# Replacements in a nanobody against a cofactor biosynthesis protein

How can a binder cover a patch of small nonpolar side chains while satisfying the charged groups beside it? Burying alanine and valine is generally favorable, but a glutamate or lysine stripped of water needs a new polar partner. This largely helical site posed that problem on a dinitrogenase iron-molybdenum cofactor biosynthesis domain-containing protein from Syntrophomonadaceae.

Target sequence: MSKKIAVCSADSTPSSPVEGRFGRCKCFMLWDPETKQYEPLANTGPEAEHGAGTGAVQALIRNNVGMVISQRVGPKAYAALEVAGIKVFAGAGGKTVEEARQSYEAGELHELLTPNA

Starting nanobody (VHH): QVQLQESGGGLVQPGGSLRLSCAASGFTISSHNMYWVRQAPEKGLEWVSTIMGREGNTYYKDSVKGRFTVSRDNAKNTLYLQMNSLKPEDAAQYYCAAGIRRGGGRELYRGQGTQVTVSS

The two are predicted to dock like this:
């Protein structure tokens, strides 16, 4: 089963800008490579705590996500993603969700191997 | 042959303490981010603590901050988790884990785990 690609998004459409900070990601746009469709997943990590990252990561796990596209990921969020087996890719700043997904598939993004926020 | 072996789990009363150990072989723990994670029955795997590679910075899940301390002995290639003021919600199978570079990315390695039980 192919895992989904989650793009941190400022809004809930493929034309939305990428949200560059994982901790501020209000919506994940989930791309399913088998159906070739997006599904918005609201980031309901409702806590005032920043890095609602553990709650957000649990939601990504439940939705069979294998990687996340964002720009800045703090140490707590990065740890939660890594222990869940979810890779992080960056380099899509200034792009829409669709453009970021296309850039990922074209091999134009780079994997974050350490937190960078 | 990356191997991680956890030990030190057991049964404690609420408020008690345990010290978990994780003996690592096949890689140098001071060169990699090391994690403690846990899994309670019917729940997913949950991140608990990180100690960063060479710099040694530590991070904790909010609910354990101030009660748990991650540390390492680089000469023994061993990771530790000191758990104080244990609560029933801390009961879980505890695993140590390492993100290790393989090929073009990182792979997560995890041990068999050690059980922590807190009586209620």
């Amino acid at each position: 089963m192919s895992k989904k690609i989650a793009v941190c998004s400022a809004d809930s459409t493929p034309s939305s800008p990428v949200e560059g900070r994982f901790g501020r990601c209000k919506c994940f746009m989930l791309w399913d490579p088998e159906t070739k469709q997006y599904e918005p997943l609201a980031n309901t990590g409702p806590e005032a705590e920043h890095g609602a990252g553990t709650g957000a990561v649990q939601a990504l796990i439940r939705n069979n996500v294998g990687m996340v596209i964002s720009q800045r990921v703090g140490p707590k969020a990065y740890a939660a993603l890594e222990v869940a087996g979810i890779k992080v890719f960056a380099g899509a700043g200034g792009k829409t969700v669709e453009e970021a997904r296309q850039s990922y598939e074209a091999g134009e993004l780079h994997e974050l191997l350490t937190p960078n926020a | 042959q990356v191997q991680l072996q956890e030990s030190g789990g057991g049964l404690v009363q609420p408020g008690g303490s345990l010290r978990l150990s994780c003996a690592a072989s096949g890689f140098t723990i001071s060169s990699h981010n090391m994690y403690w994670v846990r899994q309670a029955p019917e729940k997913g795997l949950e991140w608990v603590s990180t100690i960063m590679g060479r710099e040694g910075n530590t991070y904790y899940k909010d609910s354990v901050k101030g009660r748990f301390t991650v540390s390492r002995d680089n000469a023994k290639n061993t990771l530790y988790l000191q758990m104080n003021s244990l609560k029933p919600e801390d009961a879980a199978q505890y695993y140590c884990a390492a993100g290790i570079r393989r090929g073009g990315g990182r792979e997560l390695y995890r041990g068999q785990g050690t059980q922590v039980t807190v009586s209620s």

Each outcome came from judging the interface of a predicted structure, so both were computed, not measured. Numbering runs sequentially along each chain and follows no antibody scheme.

In the starting nanobody, the first working design, Tyr35, Val37, Trp47 and Leu108 covered the target's helical surface between Lys76 and Val83. Binder Asp62 and Arg106 formed salt bridges with target Lys76 and Glu82, respectively.

## N33Y and Y35Q

Pairing N33Y with Y35Q in CDR1 gave a design that ranked far worse. Binder Asn33 had only grazed target Pro115, whereas Tyr35 had rested against target Ala79, Glu82 and Val83 and hydrogen-bonded to the glutamate. No reliable pose emerged. Losing the ring was a plausible cause, but the replacements were not separated.

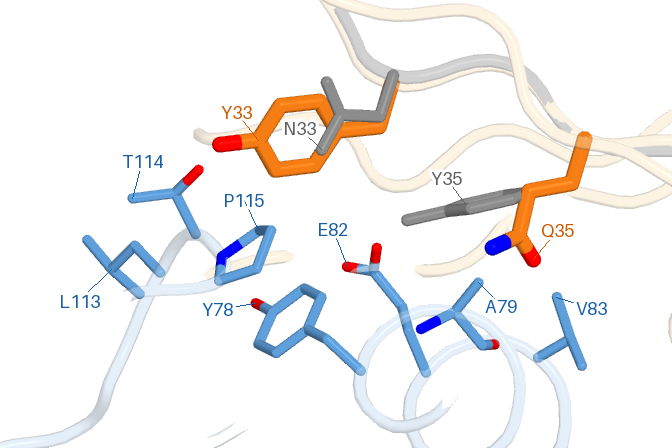
Y35Q and N33Y are overlaid on the earlier pose, with old side chains gray, new ones orange and target residues, including Glu82 and Pro115, blue. Only one of the repeated predictions is pictured each time, with dashes for its possible hydrogen bonds; some don't hold up in repeat predictions, and the text doesn't count them.

## Y35R

Y35R alone also ranked far worse. Arginine might seem a natural partner for target Glu82, yet the complex could not be modelled confidently. A flexible, charged chain probably substituted poorly for a ring lying over target Ala79 and Val83.

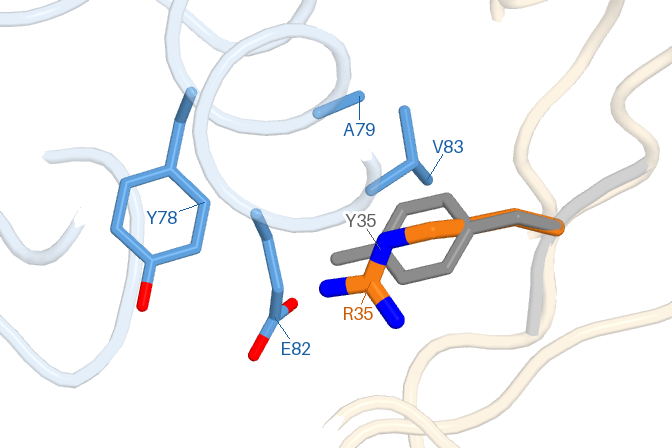
Y35R is overlaid on the earlier pose beside target Ala79, Glu82 and Val83.

## G105Y and R106T

With G105Y and R106T in CDR3, the design ranked far worse. Binder Gly105 had scarcely met target Lys87, but Arg106 had paired with target Glu82, leaned on Leu113 and hydrogen-bonded to that leucine's backbone. Threonine may have been unable to reach these partners, though the new pose was uncertain and the tyrosine could have contributed.

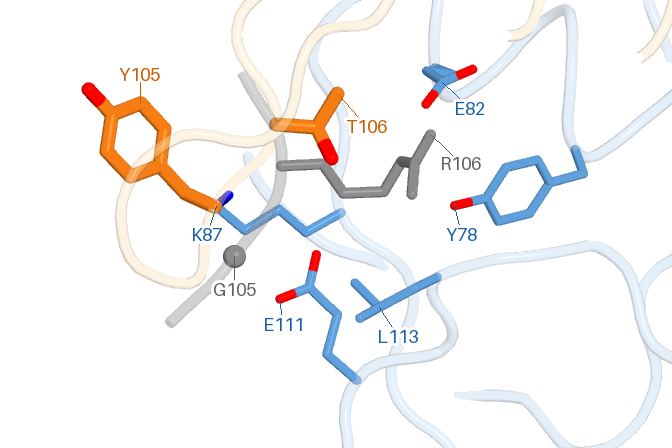
R106T and G105Y appear with target Glu82, Lys87 and Leu113.

## T50V and G99K

The combination of T50V in CDR2 and G99K in CDR3 ranked worse. Binder Thr50 and Gly99 had made only glancing contact with target Ala79 and Glu82, respectively. With no dependable new pose, the contacts did not explain the decline.

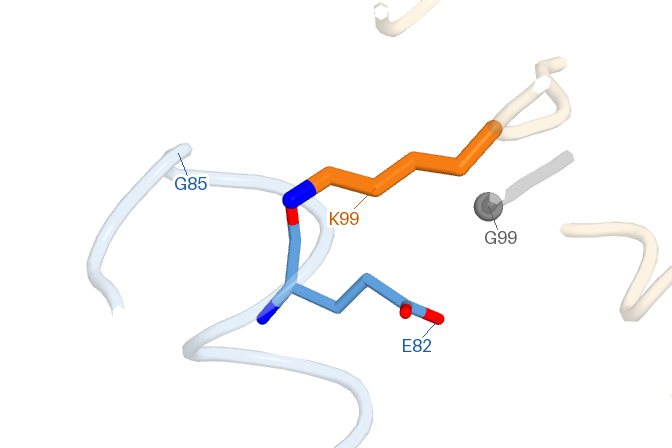
G99K is shown with target Glu82 and Gly85.

## Y35F

The replacement Y35F ranked far worse. Phenylalanine kept the ring and lacked only the hydroxyl, yet the binder could no longer be placed with confidence. This suggested that the hydrogen bond to target Glu82 mattered, and that nonpolar packing alone was insufficient.

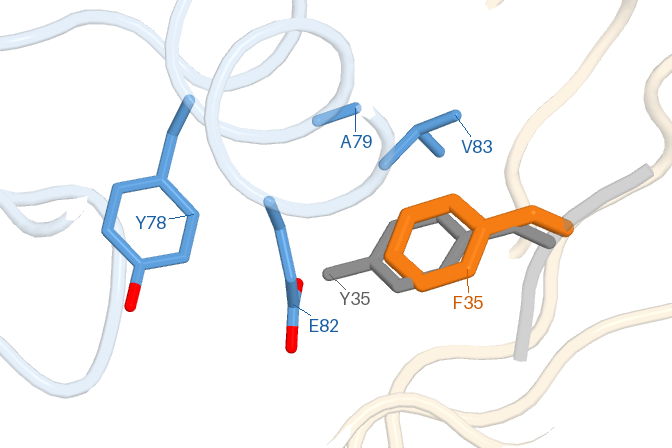
Y35F is drawn beside target Ala79, Glu82 and Val83.

## L108Y

L108Y, in CDR3, ranked worse than the working design. Binder Leu108 had sat against target Val83, a natural match of aliphatic side chains. Tyrosine may have been too bulky or polar there, but no trustworthy pose showed this.

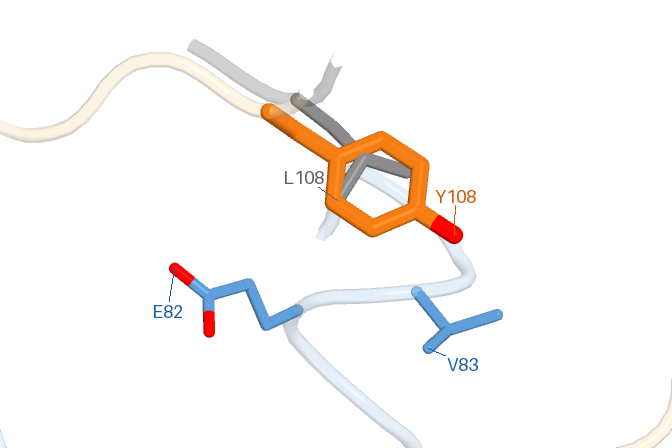
L108Y appears beside target Glu82 and Val83.

## R106N

R106N ranked better and became the working design. The salt bridge disappeared, but binder Asn106 hydrogen-bonded to target Tyr78 and Glu82, added a backbone hydrogen bond with Lys87, and kept both the packing and the hydrogen bond at Leu113. A compact amide, able to donate and accept hydrogen bonds, apparently suited this spot better than a long cation.

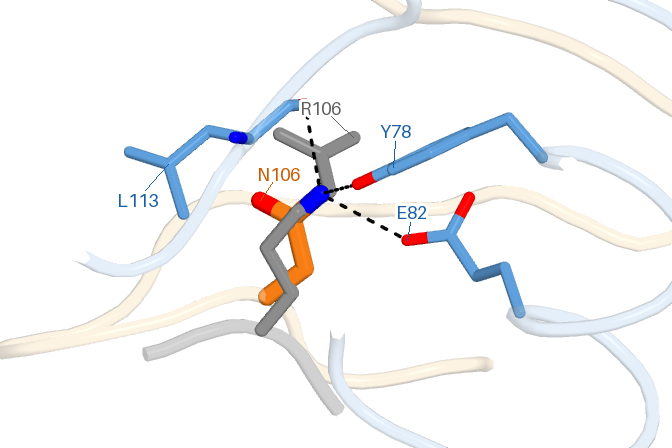
R106N is shown among target Tyr78, Glu82 and Leu113.

## G105Y

On its own, G105Y ranked about the same and was not kept. Glycine and tyrosine alike only brushed target Glu111 and Leu113. This tolerance pointed toward R106T as the trouble in the earlier pair, although the background had since changed.

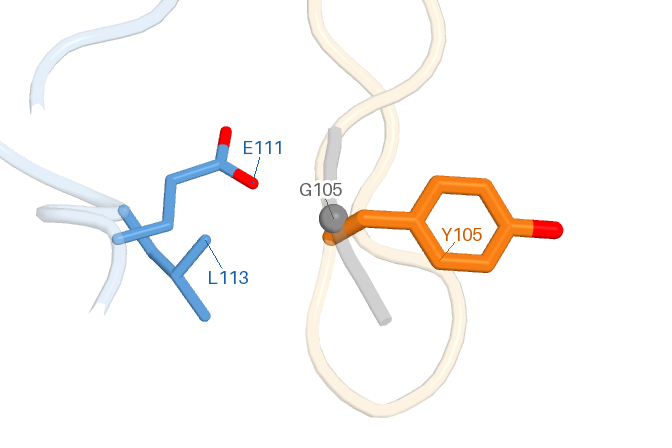
G105Y is drawn near target Glu111 and Leu113.

## N106I

The N106I design ranked far worse and lacked a reliable pose. Isoleucine could in principle lie against target Leu113, but its side chain could not reproduce asparagine's hydrogen bonds, which likely explained the loss.

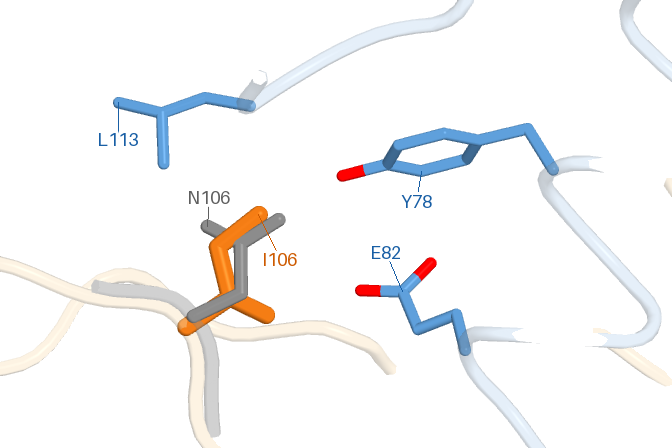
N106I appears with target Tyr78, Glu82 and Leu113.

## H32N and G104S

Together, H32N in CDR1 and G104S in CDR3 ranked better, and both entered the working design. Binder position 32 had no consistent target contact before or after. Binder Ser104 skimmed target Glu111, as glycine had, and now Leu113 too. Such faint contacts did not explain the gain, and neither replacement could be credited alone.

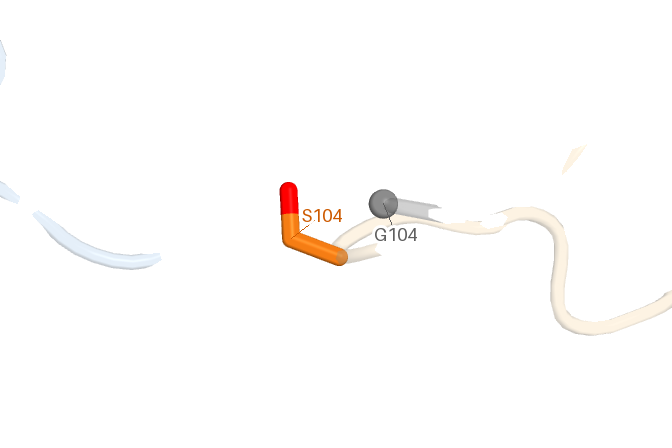
G104S is shown with no target residue near enough to draw.

## Y35V and R101E

Combining Y35V with R101E produced a design that ranked far worse, with no confident placement. Valine removed the ring and hydroxyl of binder Tyr35. In CDR3, Arg101 had lain against target Leu113, and glutamate reversed its charge. Either change could have hurt.

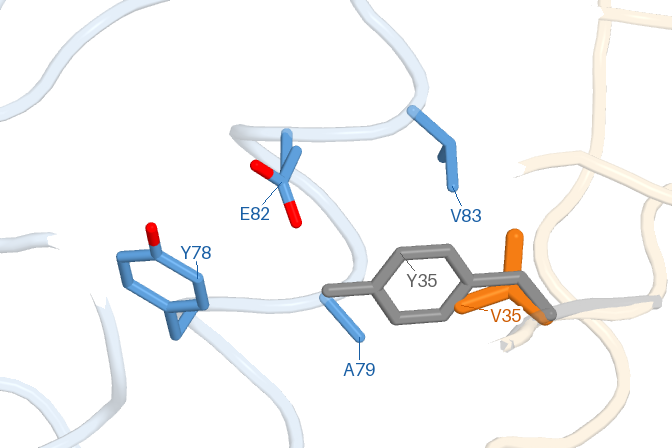
Y35V is overlaid on the earlier pose near target Ala79, Glu82 and Val83.

## Y35Q and S104T

Y35Q with S104T ranked far worse as well, and its pose was uncertain. Binder Ser104 had been marginal to the interface, so losing Tyr35's contacts with the target helix seemed the likelier cause.

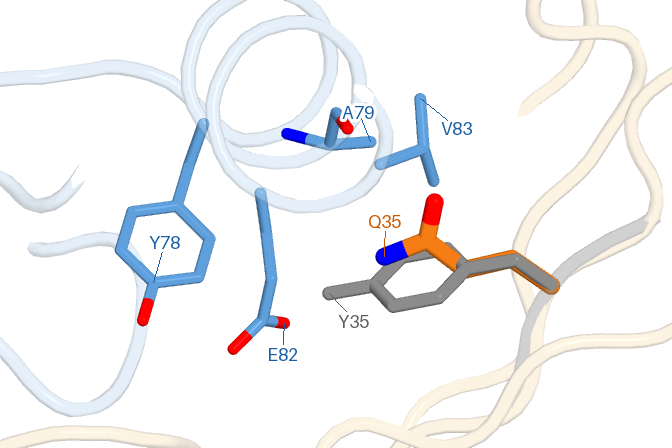
Y35Q is laid onto the earlier pose by target Ala79, Glu82 and Val83.

## N33R and Y59W

N33R in CDR1 and Y59W in CDR2 ranked far better, and both were carried forward. Binder Asn33 had hardly reached target Thr114 and Pro115. Arg33 instead lay against target Tyr78, formed a salt bridge with Glu82 and hydrogen-bonded to the Leu113 backbone. Binder Trp59 retained tyrosine's contact with target Pro75 and extended it to Lys76.

Elsewhere, binder Trp47 gained packing against target Thr54, while binder Asn106 lost its hydrogen bond to target Glu82. Arginine seemingly took over as a partner for that carboxylate while the larger ring covered more surface, but their separate contributions remained unknown.

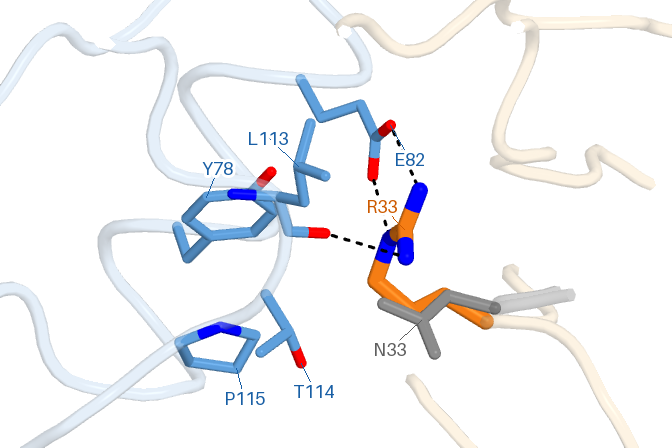
N33R is shown with target Tyr78, Glu82, Leu113 and Pro115.

## Y35K and G99H

Against this working design, Y35K with G99H ranked far worse and gave no dependable pose. Lysine offered target Glu82 a positive charge, but probably could not replace tyrosine's flat packing surface. Histidine also added bulk where binder Gly99 had just reached that glutamate.

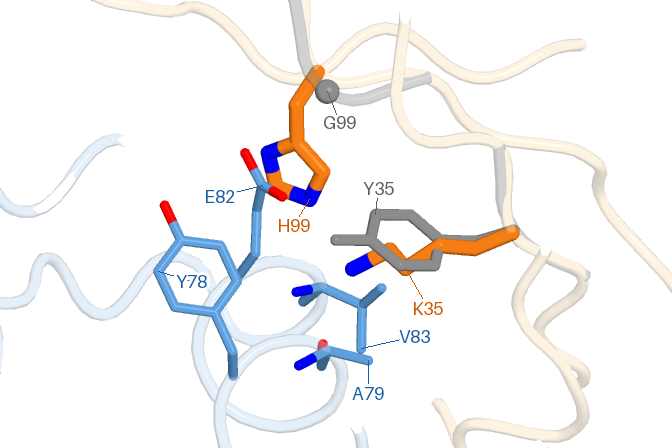
Y35K and G99H are overlaid on the earlier pose near target Ala79, Glu82 and Val83.

## G99N and N106I

The design carrying G99N and N106I ranked far worse. Binder Asn106 had been hydrogen-bonding to target Tyr78 and the Leu113 backbone, with further backbone bonds to Lys87 and Glu111. The new arrangement was unresolved. N106I had already been damaging alone, and asparagine at binder position 99 evidently did not rescue it.

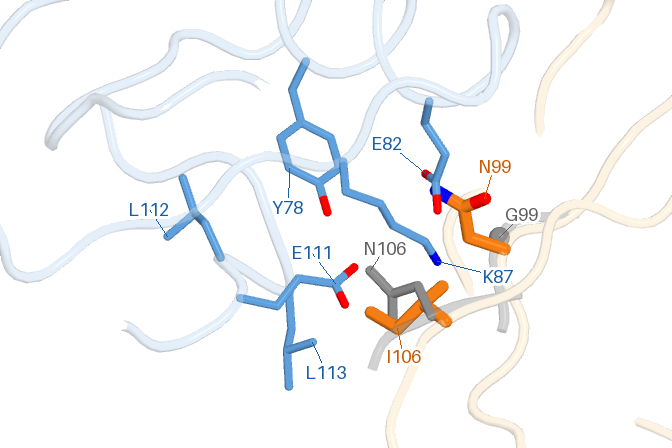
N106I and G99N are laid onto the earlier pose with target Tyr78, Glu82, Lys87 and Leu113.

## N106V

N106V ranked far worse. Valine still touched target Leu113, but every hydrogen bond at this position vanished. Binder Trp47 gained contact with target Ala80, while binder Arg33 and Met52 lost their packing against target Tyr78 and Pro115, respectively. Asparagine's polar network may therefore have helped to seat other parts of the binder.

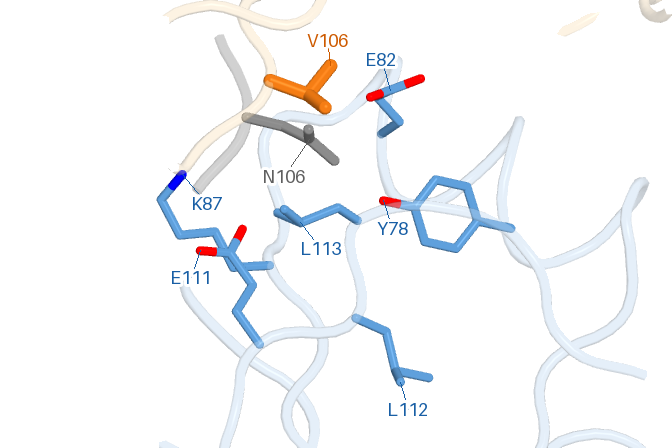
N106V appears among target Tyr78, Lys87, Glu111 and Leu113.

## The design with H32N, N33R, Y59W, G104S and R106N

The best design overall carried these replacements, ranked far better than the start and had a confidently predicted interface.

Final sequence: QVQLQESGGGLVQPGGSLRLSCAASGFTISSNRMYWVRQAPEKGLEWVSTIMGREGNTWYKDSVKGRFTVSRDNAKNTLYLQMNSLKPEDAAQYYCAAGIRRGSGNELYRGQGTQVTVSS

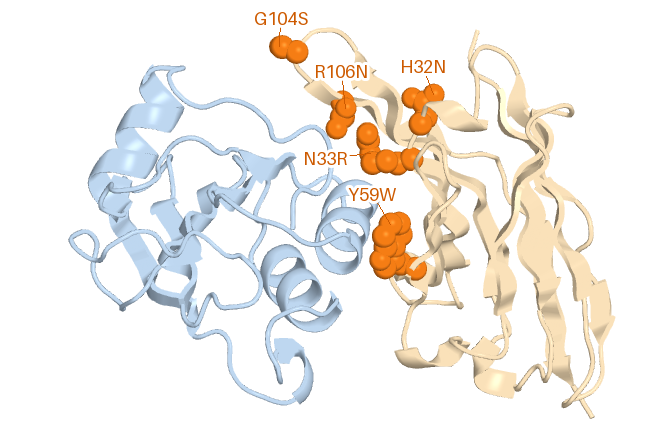
The whole final complex shows the target in pale blue, the binder in pale orange and side chains that differ from the start as orange spheres.

## What this target wants from a binder

The predictions favored tyrosine at binder position 35, with its ring over target Ala79 and Val83 and its hydroxyl at Glu82. They favored a compact amide at binder position 106, bonded to target Tyr78 and the Leu113 backbone. As a pair, they favored a long cation at position 33, reaching target Glu82, and a broad aromatic at position 59, covering target Pro75 and Lys76.

Around these, binder Val37, Trp47, Met52, Arg101 and Leu108 supplied packing, and Asp62 balanced target Lys76. Binder Asn32 and Ser104 were favored together for unclear reasons.

The predictions argued against replacing binder Tyr35, even with phenylalanine, against β-branched residues at position 106 and against tyrosine at 108. Enlarging binder Gly99 was also suspect, though never tested alone. Positive charge near target Glu82 was not enough by itself: the favored designs covered the nonpolar patch while giving the neighboring polar groups well-placed partners.